Target, the bacterial ribonuclease VapC: MILVDTSVWIDHLRTSSLVLTQLLEEDRVLTHPFVLGELMLSGLVNREEILDLLEALPRAVHASHEEASQVVRRWSLDDRGVGWVDTHLLAATLLSEAQLWTHDKRLKAVSADAKIAFEERSS

Starting minibinder, 65 residues: DDDDDDRRRLFASPEFRRAARQYIASKIKLMKELADDDSDDEEYYRRRRREIAKELLIQFLQFLN

Co-folded model of the target and the binder:
Amino acid sequence: MILVDTSVWIDHLRTSSLVLTQLLEEDRVLTHPFVLGELMLSGLVNREEILDLLEALPRAVHASHEEASQVVRRWSLDDRGVGWVDTHLLAATLLSEAQLWTHDKRLKAVSADAKIAFEERSS
Amino acid sequence: DDDDDDRRRLFASPEFRRAARQYIASKIKLMKELADDDSDDEEYYRRRRREIAKELLIQFLQFLN
């Protein structure tokens, strides 16, 4: 299972992705309420339709505040330039035994250190 | 008798895109009307909604961006 970050959704709702299409075909895509929340605040074309569709996909395990706080301490996130949403996505990915797909360089570096980064084949 | 080029021109047309948006809107409405109740078939309807959503997202990625 792959938790798909907001940055990836935005990039590939604008420009198609064979990787994202294949993950959807294989039922490997997880959503997260905070990703949906960030997409709600975006200027996506067809935003309402896209959010309705994403709501029907499986969700990652929701991390508690304490679980997210443990991720901050474990990976020293306070000095790595990632935010609280990013922290929750890392925690949710770990709890779901999944991988995290992001185009944010700092979040990708942390997910690689935690050995949960999803690596796109080619670009 | 032609296949690939005719399909691409059809998918690019404003008439096709309008019809595709209307089809997607109607399918989203049906997806939302699939009951998420406490019946014996709750898991079946949840799976059906997921399959519809997956197919429509793929259509957005391929044809409507």

The binder's second and third helices lay against a largely helical site on the target. There, Leu13, Leu20, Leu24, Leu53, Leu54 and Leu57 formed a hydrophobic surface bordered by the acidic Glu25, Asp27, Glu49 and Asp52. All structures and outcomes below are model predictions, untested by experiment. Each candidate was compared with the parent sequence, the best design up to that point.

The first candidate carried Arg50→Gln in the third helix, where arginine had rested against target Pro58. Compared with the parent sequence, it showed a gain in predicted affinity and was carried forward. Glutamine kept the proline contact, binder Arg21 gained a salt bridge to target Glu49, and binder Phe60 exchanged target Glu49 and Leu53 for Leu13. The benefit may have come from this resettling.

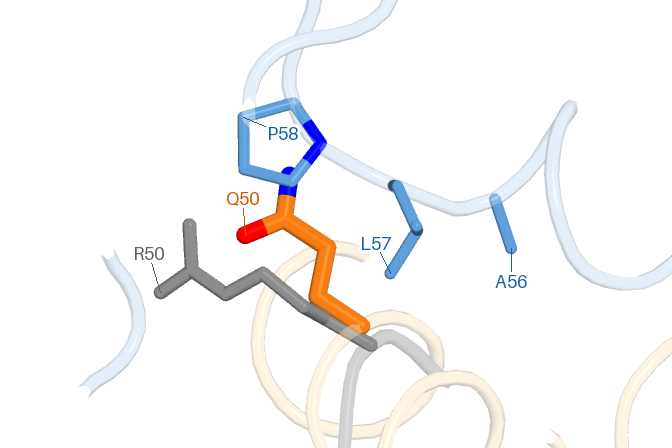
Arg50→Gln beside target Ala56, Leu57 and Pro58, with the old side chain in gray, the new in orange and target residues in blue. Dashes in these pictures mark polar contacts in a single prediction; the text counts only contacts that most of the models share.

Ile28→Lys replaced a second-helix residue that touched target Glu49, Asp52 and Leu53. The mutation sharply reduced predicted binding, and no reliable complex emerged. Despite the nearby acids, the position probably needed a hydrophobic group against the leucine.

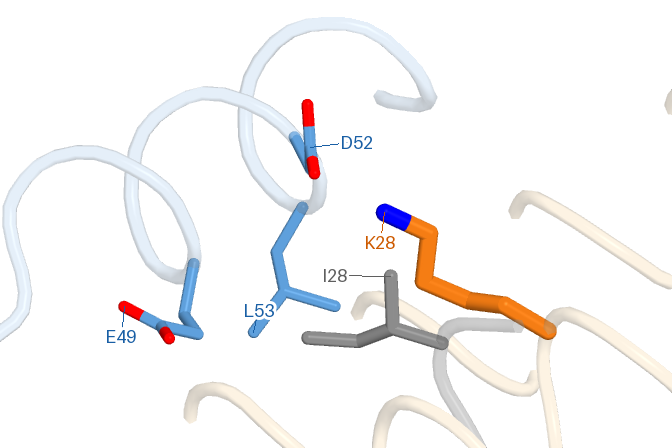
Ile28→Lys near target Glu49, Asp52 and Leu53.

Arg21→Tyr + Ile58→Arg altered an arginine bonded to target Asn46 and Glu49 and an isoleucine lying against target Thr21, Leu24 and Glu25. All told, this candidate was modelled to bind far more weakly, with no clear placement. Either the lost salt bridge or the charge introduced beside target Leu24 could have been responsible.

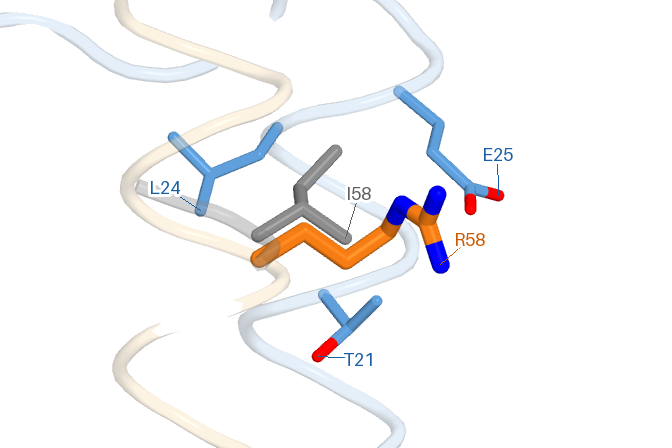
Ile58→Arg near target Thr21, Leu24 and Glu25.

In Arg49→Pro + Lys54→Ile, the arginine had only grazed target Ala56, while the lysine had paired with target Asp27 and hydrogen-bonded to the Glu25 backbone. Much weaker binding was expected, and the orientation was unresolved. Proline tends to disrupt helices and isoleucine cannot make the lysine's polar bonds, so both were plausible causes.

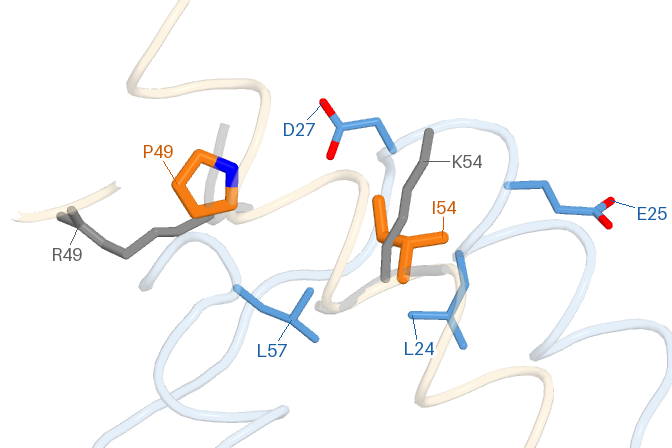
Arg49→Pro + Lys54→Ile, with target Leu24, Glu25, Asp27 and Leu57.

Leu56→Glu changed a third-helix residue in contact with target Leu53. Relative to the parent sequence, the candidate showed a large loss of computed affinity and could not be placed reliably. Burying a carboxylate against leucine would probably cost water interactions with nothing to replace them.

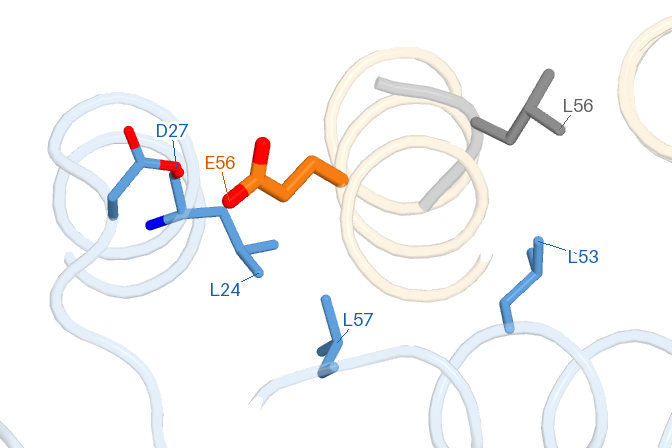
Leu56→Glu overlaid on the parent's pose, near target Leu24, Asp27, Leu53 and Leu57.

Gln50→Asn shortened the side chain touching target Pro58 by one methylene. This greatly reduced predicted binding and left the complex uncertain. Asparagine may have fallen short of the proline, which both arginine and glutamine reached, and it is also less favorable in helices.

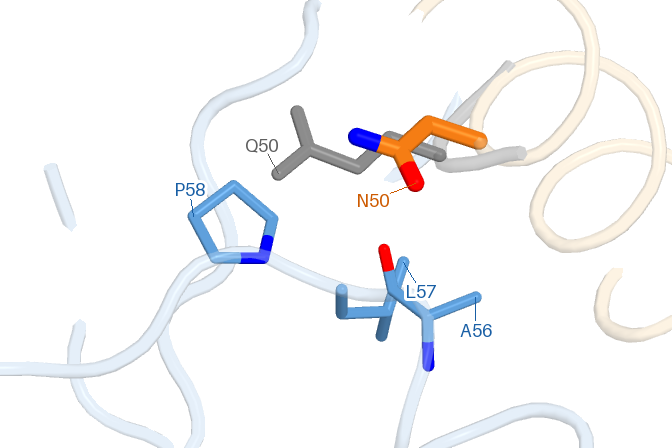
Gln50→Asn beside target Ala56, Leu57 and Pro58.

Asn65→Gln lengthened the binder's last residue, which lay against target Arg14 and Ser16. Overall, the candidate was predicted to bind about as well, and the parent sequence was retained. Glutamine touched only Arg14, and the salt bridge from binder Arg21 to target Glu49 disappeared. The chain end apparently tolerated either amide.

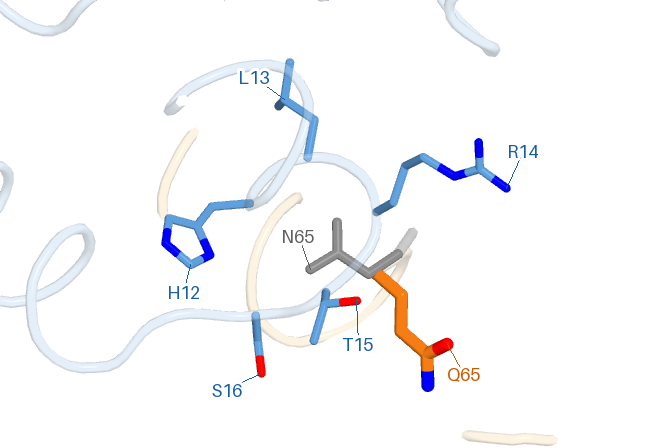
Asn65→Gln beside the target segment from His12 to Ser16.

Asp4→Arg + Leu61→Glu changed a first-helix residue that brushed target Leu18 and a third-helix leucine seated on target Leu13 and Leu20. Far weaker binding was expected, with no dependable arrangement of the chains. The charge placed among leucines was the likelier cause, although neither mutation was tried alone.

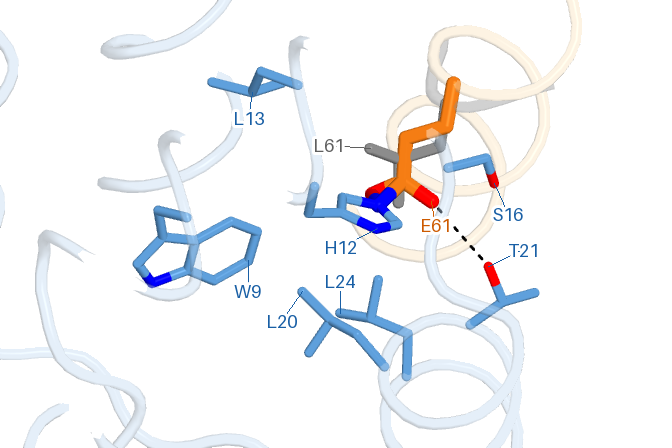
Leu61→Glu among target Trp9, His12, Leu13, Leu20 and Leu24.

The next candidate combined Asp4→Glu + Arg21→Leu + Ala25→Gln + Phe60→Ile. Asp4 had brushed target Leu18, Arg21 had bonded to target Asn46 and Glu49, Ala25 had lacked a steady partner, and Phe60 had touched target Leu13, Asn46 and Ile50. The candidate gained predicted affinity and became the parent sequence. Binder Leu21 and Gln25 both met target Glu49, the glutamine through a hydrogen bond, while Ile60 touched only target Ile50 and Glu4 made no lasting contact. Position 25 may have taken over the polar role of position 21, but no single mutation could be credited.

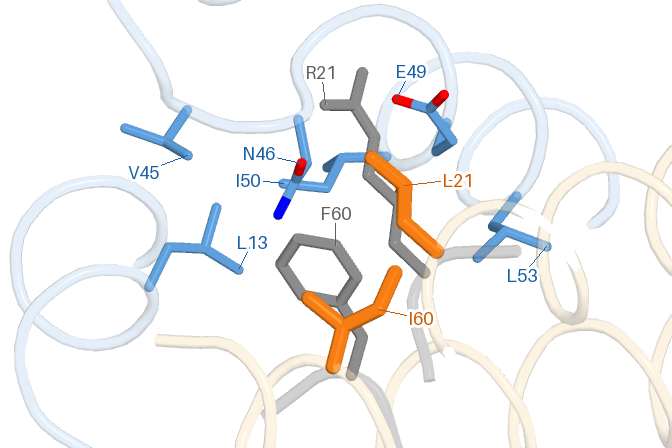
Arg21→Leu + Phe60→Ile near target Leu13, Asn46, Glu49, Ile50 and Leu53.

Gln50→Met + Glu51→Arg + Ala53→Gly + Ile60→Glu changed residues facing target Pro58, Asp27, Leu53 and Ile50, respectively. Together they severely reduced modelled binding, leaving no trustworthy complex. Any relief of the repulsion between binder Glu51 and target Asp27 was perhaps outweighed by a helix-loosening glycine or an acid against isoleucine.

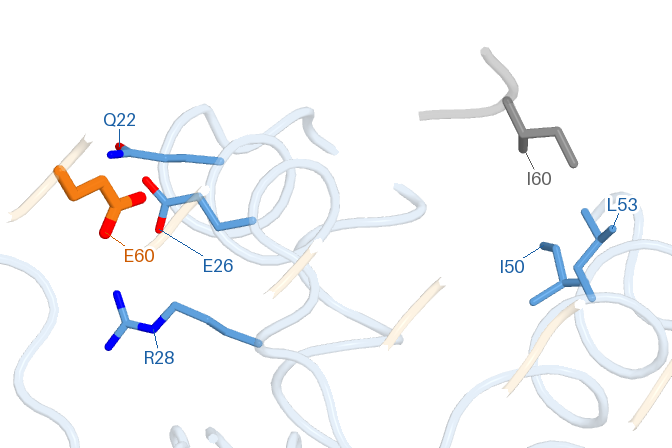
Ile60→Glu overlaid on the parent's pose, with target residues including Ile50 and Leu53.

Lys54→Trp replaced the lysine bonded to target Asp27 and the Glu25 backbone. On balance, the candidate was predicted to bind much more weakly, and its position was undetermined. As a lone mutation, it suggested that this acidic edge favored a flexible cation over a bulky neutral ring.

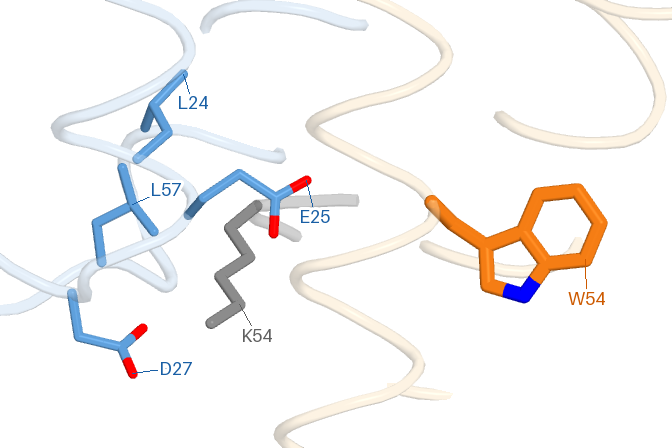
Lys54→Trp overlaid on the parent's pose, near target Leu24, Glu25, Asp27 and Leu57.

Lys32→Arg + Ile60→Glu altered the salt-bridge partner of target Asp52 and the residue touching target Ile50. Binding was expected to be far weaker, and no convincing complex formed. Arginine preserved the charge, so suspicion fell on the glutamate, shared with an earlier unfavorable candidate but never isolated.

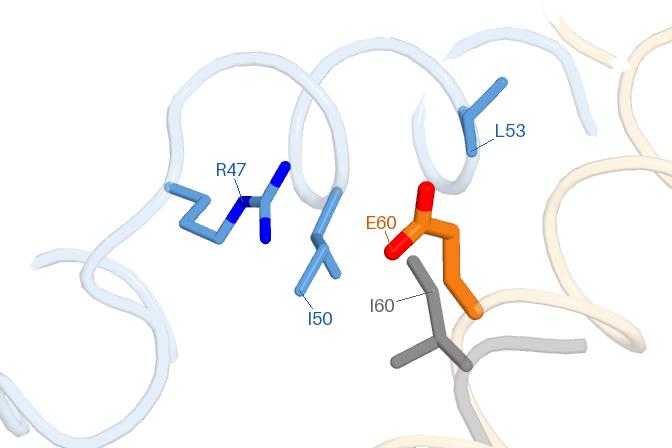
Ile60→Glu near target Arg47, Ile50 and Leu53.

Arg49→His changed a third-helix residue that scarcely reached target Ala56. Against the parent sequence, the candidate showed a loss of predicted affinity. Histidine remained equally marginal, while binder Met31 lost its contact with target Leu53. The effect may have been indirect, as the local contacts did not explain it.

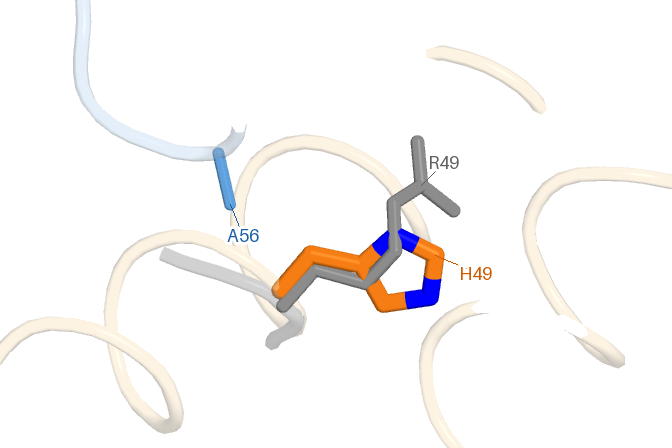
Arg49→His near target Ala56.

Ile28→Asn + Ala53→Phe + Ile58→Met + Gln62→Tyr came next. Ile28 and Ala53 had both touched target Leu53, Ile58 had covered target Thr21, Leu24 and Glu25, and Gln62 had skimmed target Thr21. The combination drastically reduced computed binding and gave no settled orientation. A polar group at 28 or crowding at 53 could each have disturbed packing around the target leucine.

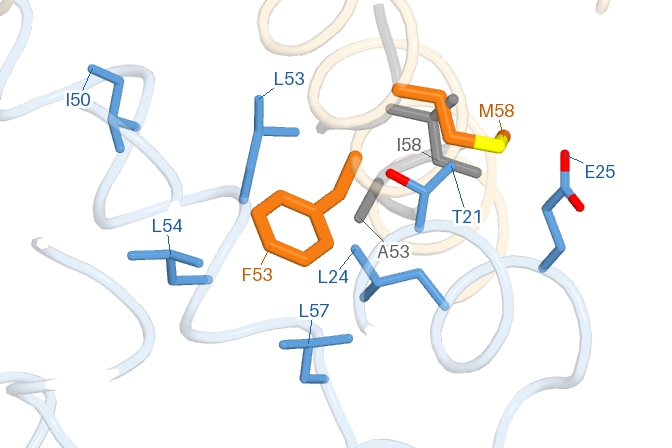
Ala53→Phe + Ile58→Met near target Thr21, Leu24, Glu25, Leu53 and Leu57.

Gln25→Arg + Leu56→Met changed the hydrogen-bond partner of target Glu49 and a leucine resting on target Leu53. Taken together, the candidate was predicted to bind more strongly and became the parent sequence. Arginine formed a salt bridge with Glu49, and methionine preserved the nonpolar contact with Leu53. The charge pair was a plausible source of the gain, though the mutations were not separated.

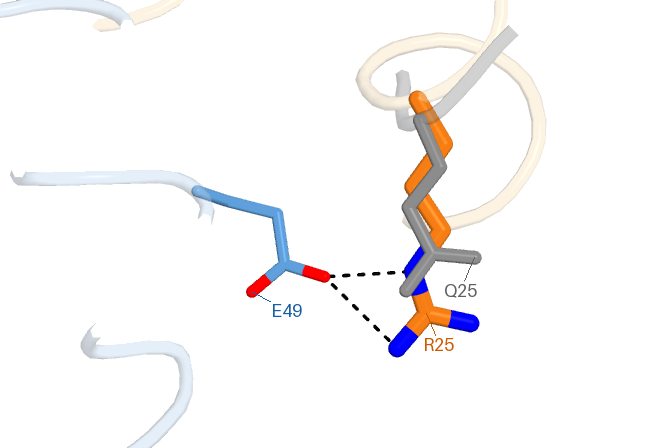
Gln25→Arg beside target Glu49.

Gln50→Met + Lys54→Asp + Met56→Val + Leu61→Ile altered residues contacting, in turn, target Pro58; Glu25 and Asp27; Leu53; and His12, Leu13 and Leu20. Much weaker binding was expected, with no credible placement. Aspartate would probably repel target Asp27, and the two β-branched residues may also have fitted poorly.

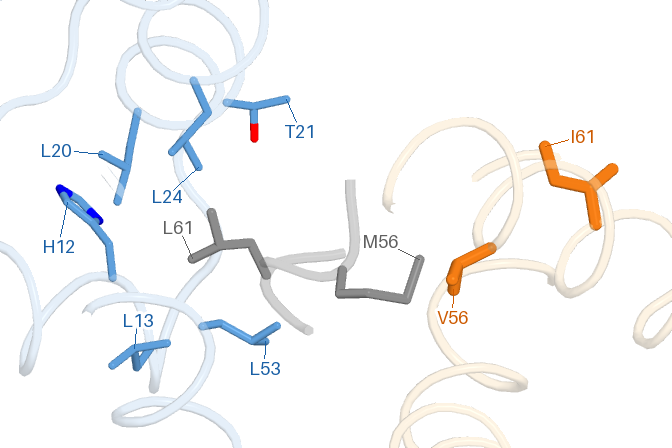
Met56→Val + Leu61→Ile overlaid on the parent's pose, near target His12, Leu13, Leu20, Leu24 and Leu53.

Leu57→Lys replaced a binder residue nestled among target Leu24, Leu53, Leu54 and Leu57. Compared with the parent sequence, predicted affinity fell steeply and the complex was ill defined. This leucine-lined hollow presumably offered no partner for a buried charge.

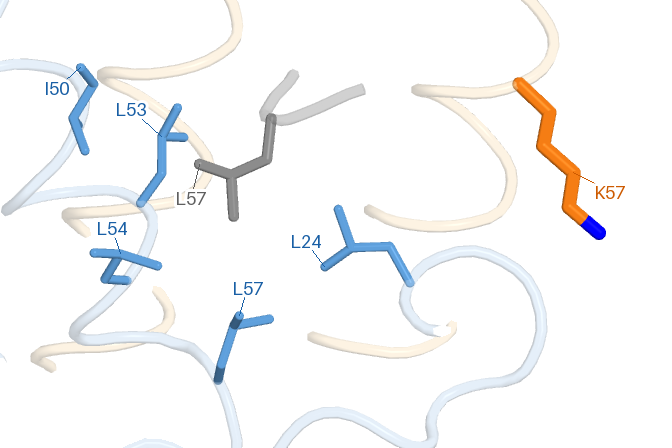
Leu57→Lys overlaid on the parent's pose, among target Leu24, Ile50, Leu53, Leu54 and Leu57.

The best design overall carried Asp4→Glu + Arg21→Leu + Ala25→Arg + Arg50→Gln + Leu56→Met + Phe60→Ile. It was predicted to bind far better than the starting design, with a confidently modelled interface.

Final sequence: DDDEDDRRRLFASPEFRRAALQYIRSKIKLMKELADDDSDDEEYYRRRRQEIAKEMLIQILQFLN

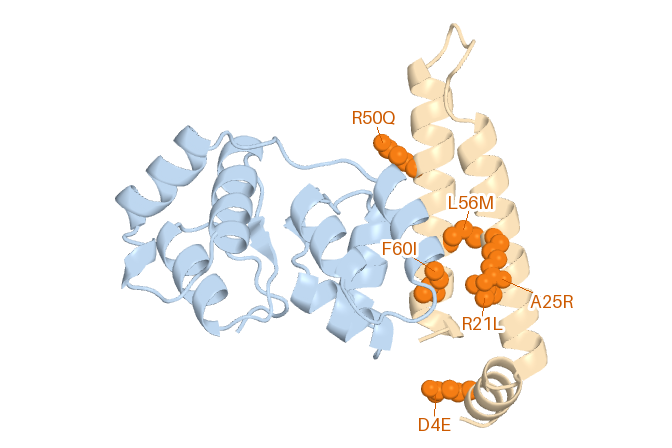
The final complex, with the target in pale blue, the binder in pale orange and side chains differing from the start as orange spheres.

The predictions favored a hydrophobic center, with binder Leu57 among the target's leucines and Ile28, Met31, Ala53 and Met56 around target Leu53. Binder Ile58 and Leu61 extended this surface toward target Leu24, Leu13 and Leu20. At the acidic rim, the favored design paired binder Arg25, Lys32 and Lys54 with target Glu49, Asp52 and Asp27, respectively. Glutamine was preferred at binder position 50, against target Pro58, while position 65 accepted either amide.

Single mutations argued against lysine at binder positions 28 and 57, glutamate at 56, asparagine at 50, tryptophan at 54 and, less strongly, histidine at 49. Combined mutations suggested, with less certainty, avoiding charges at 58, 60 and 61 and proline or glycine within the third helix.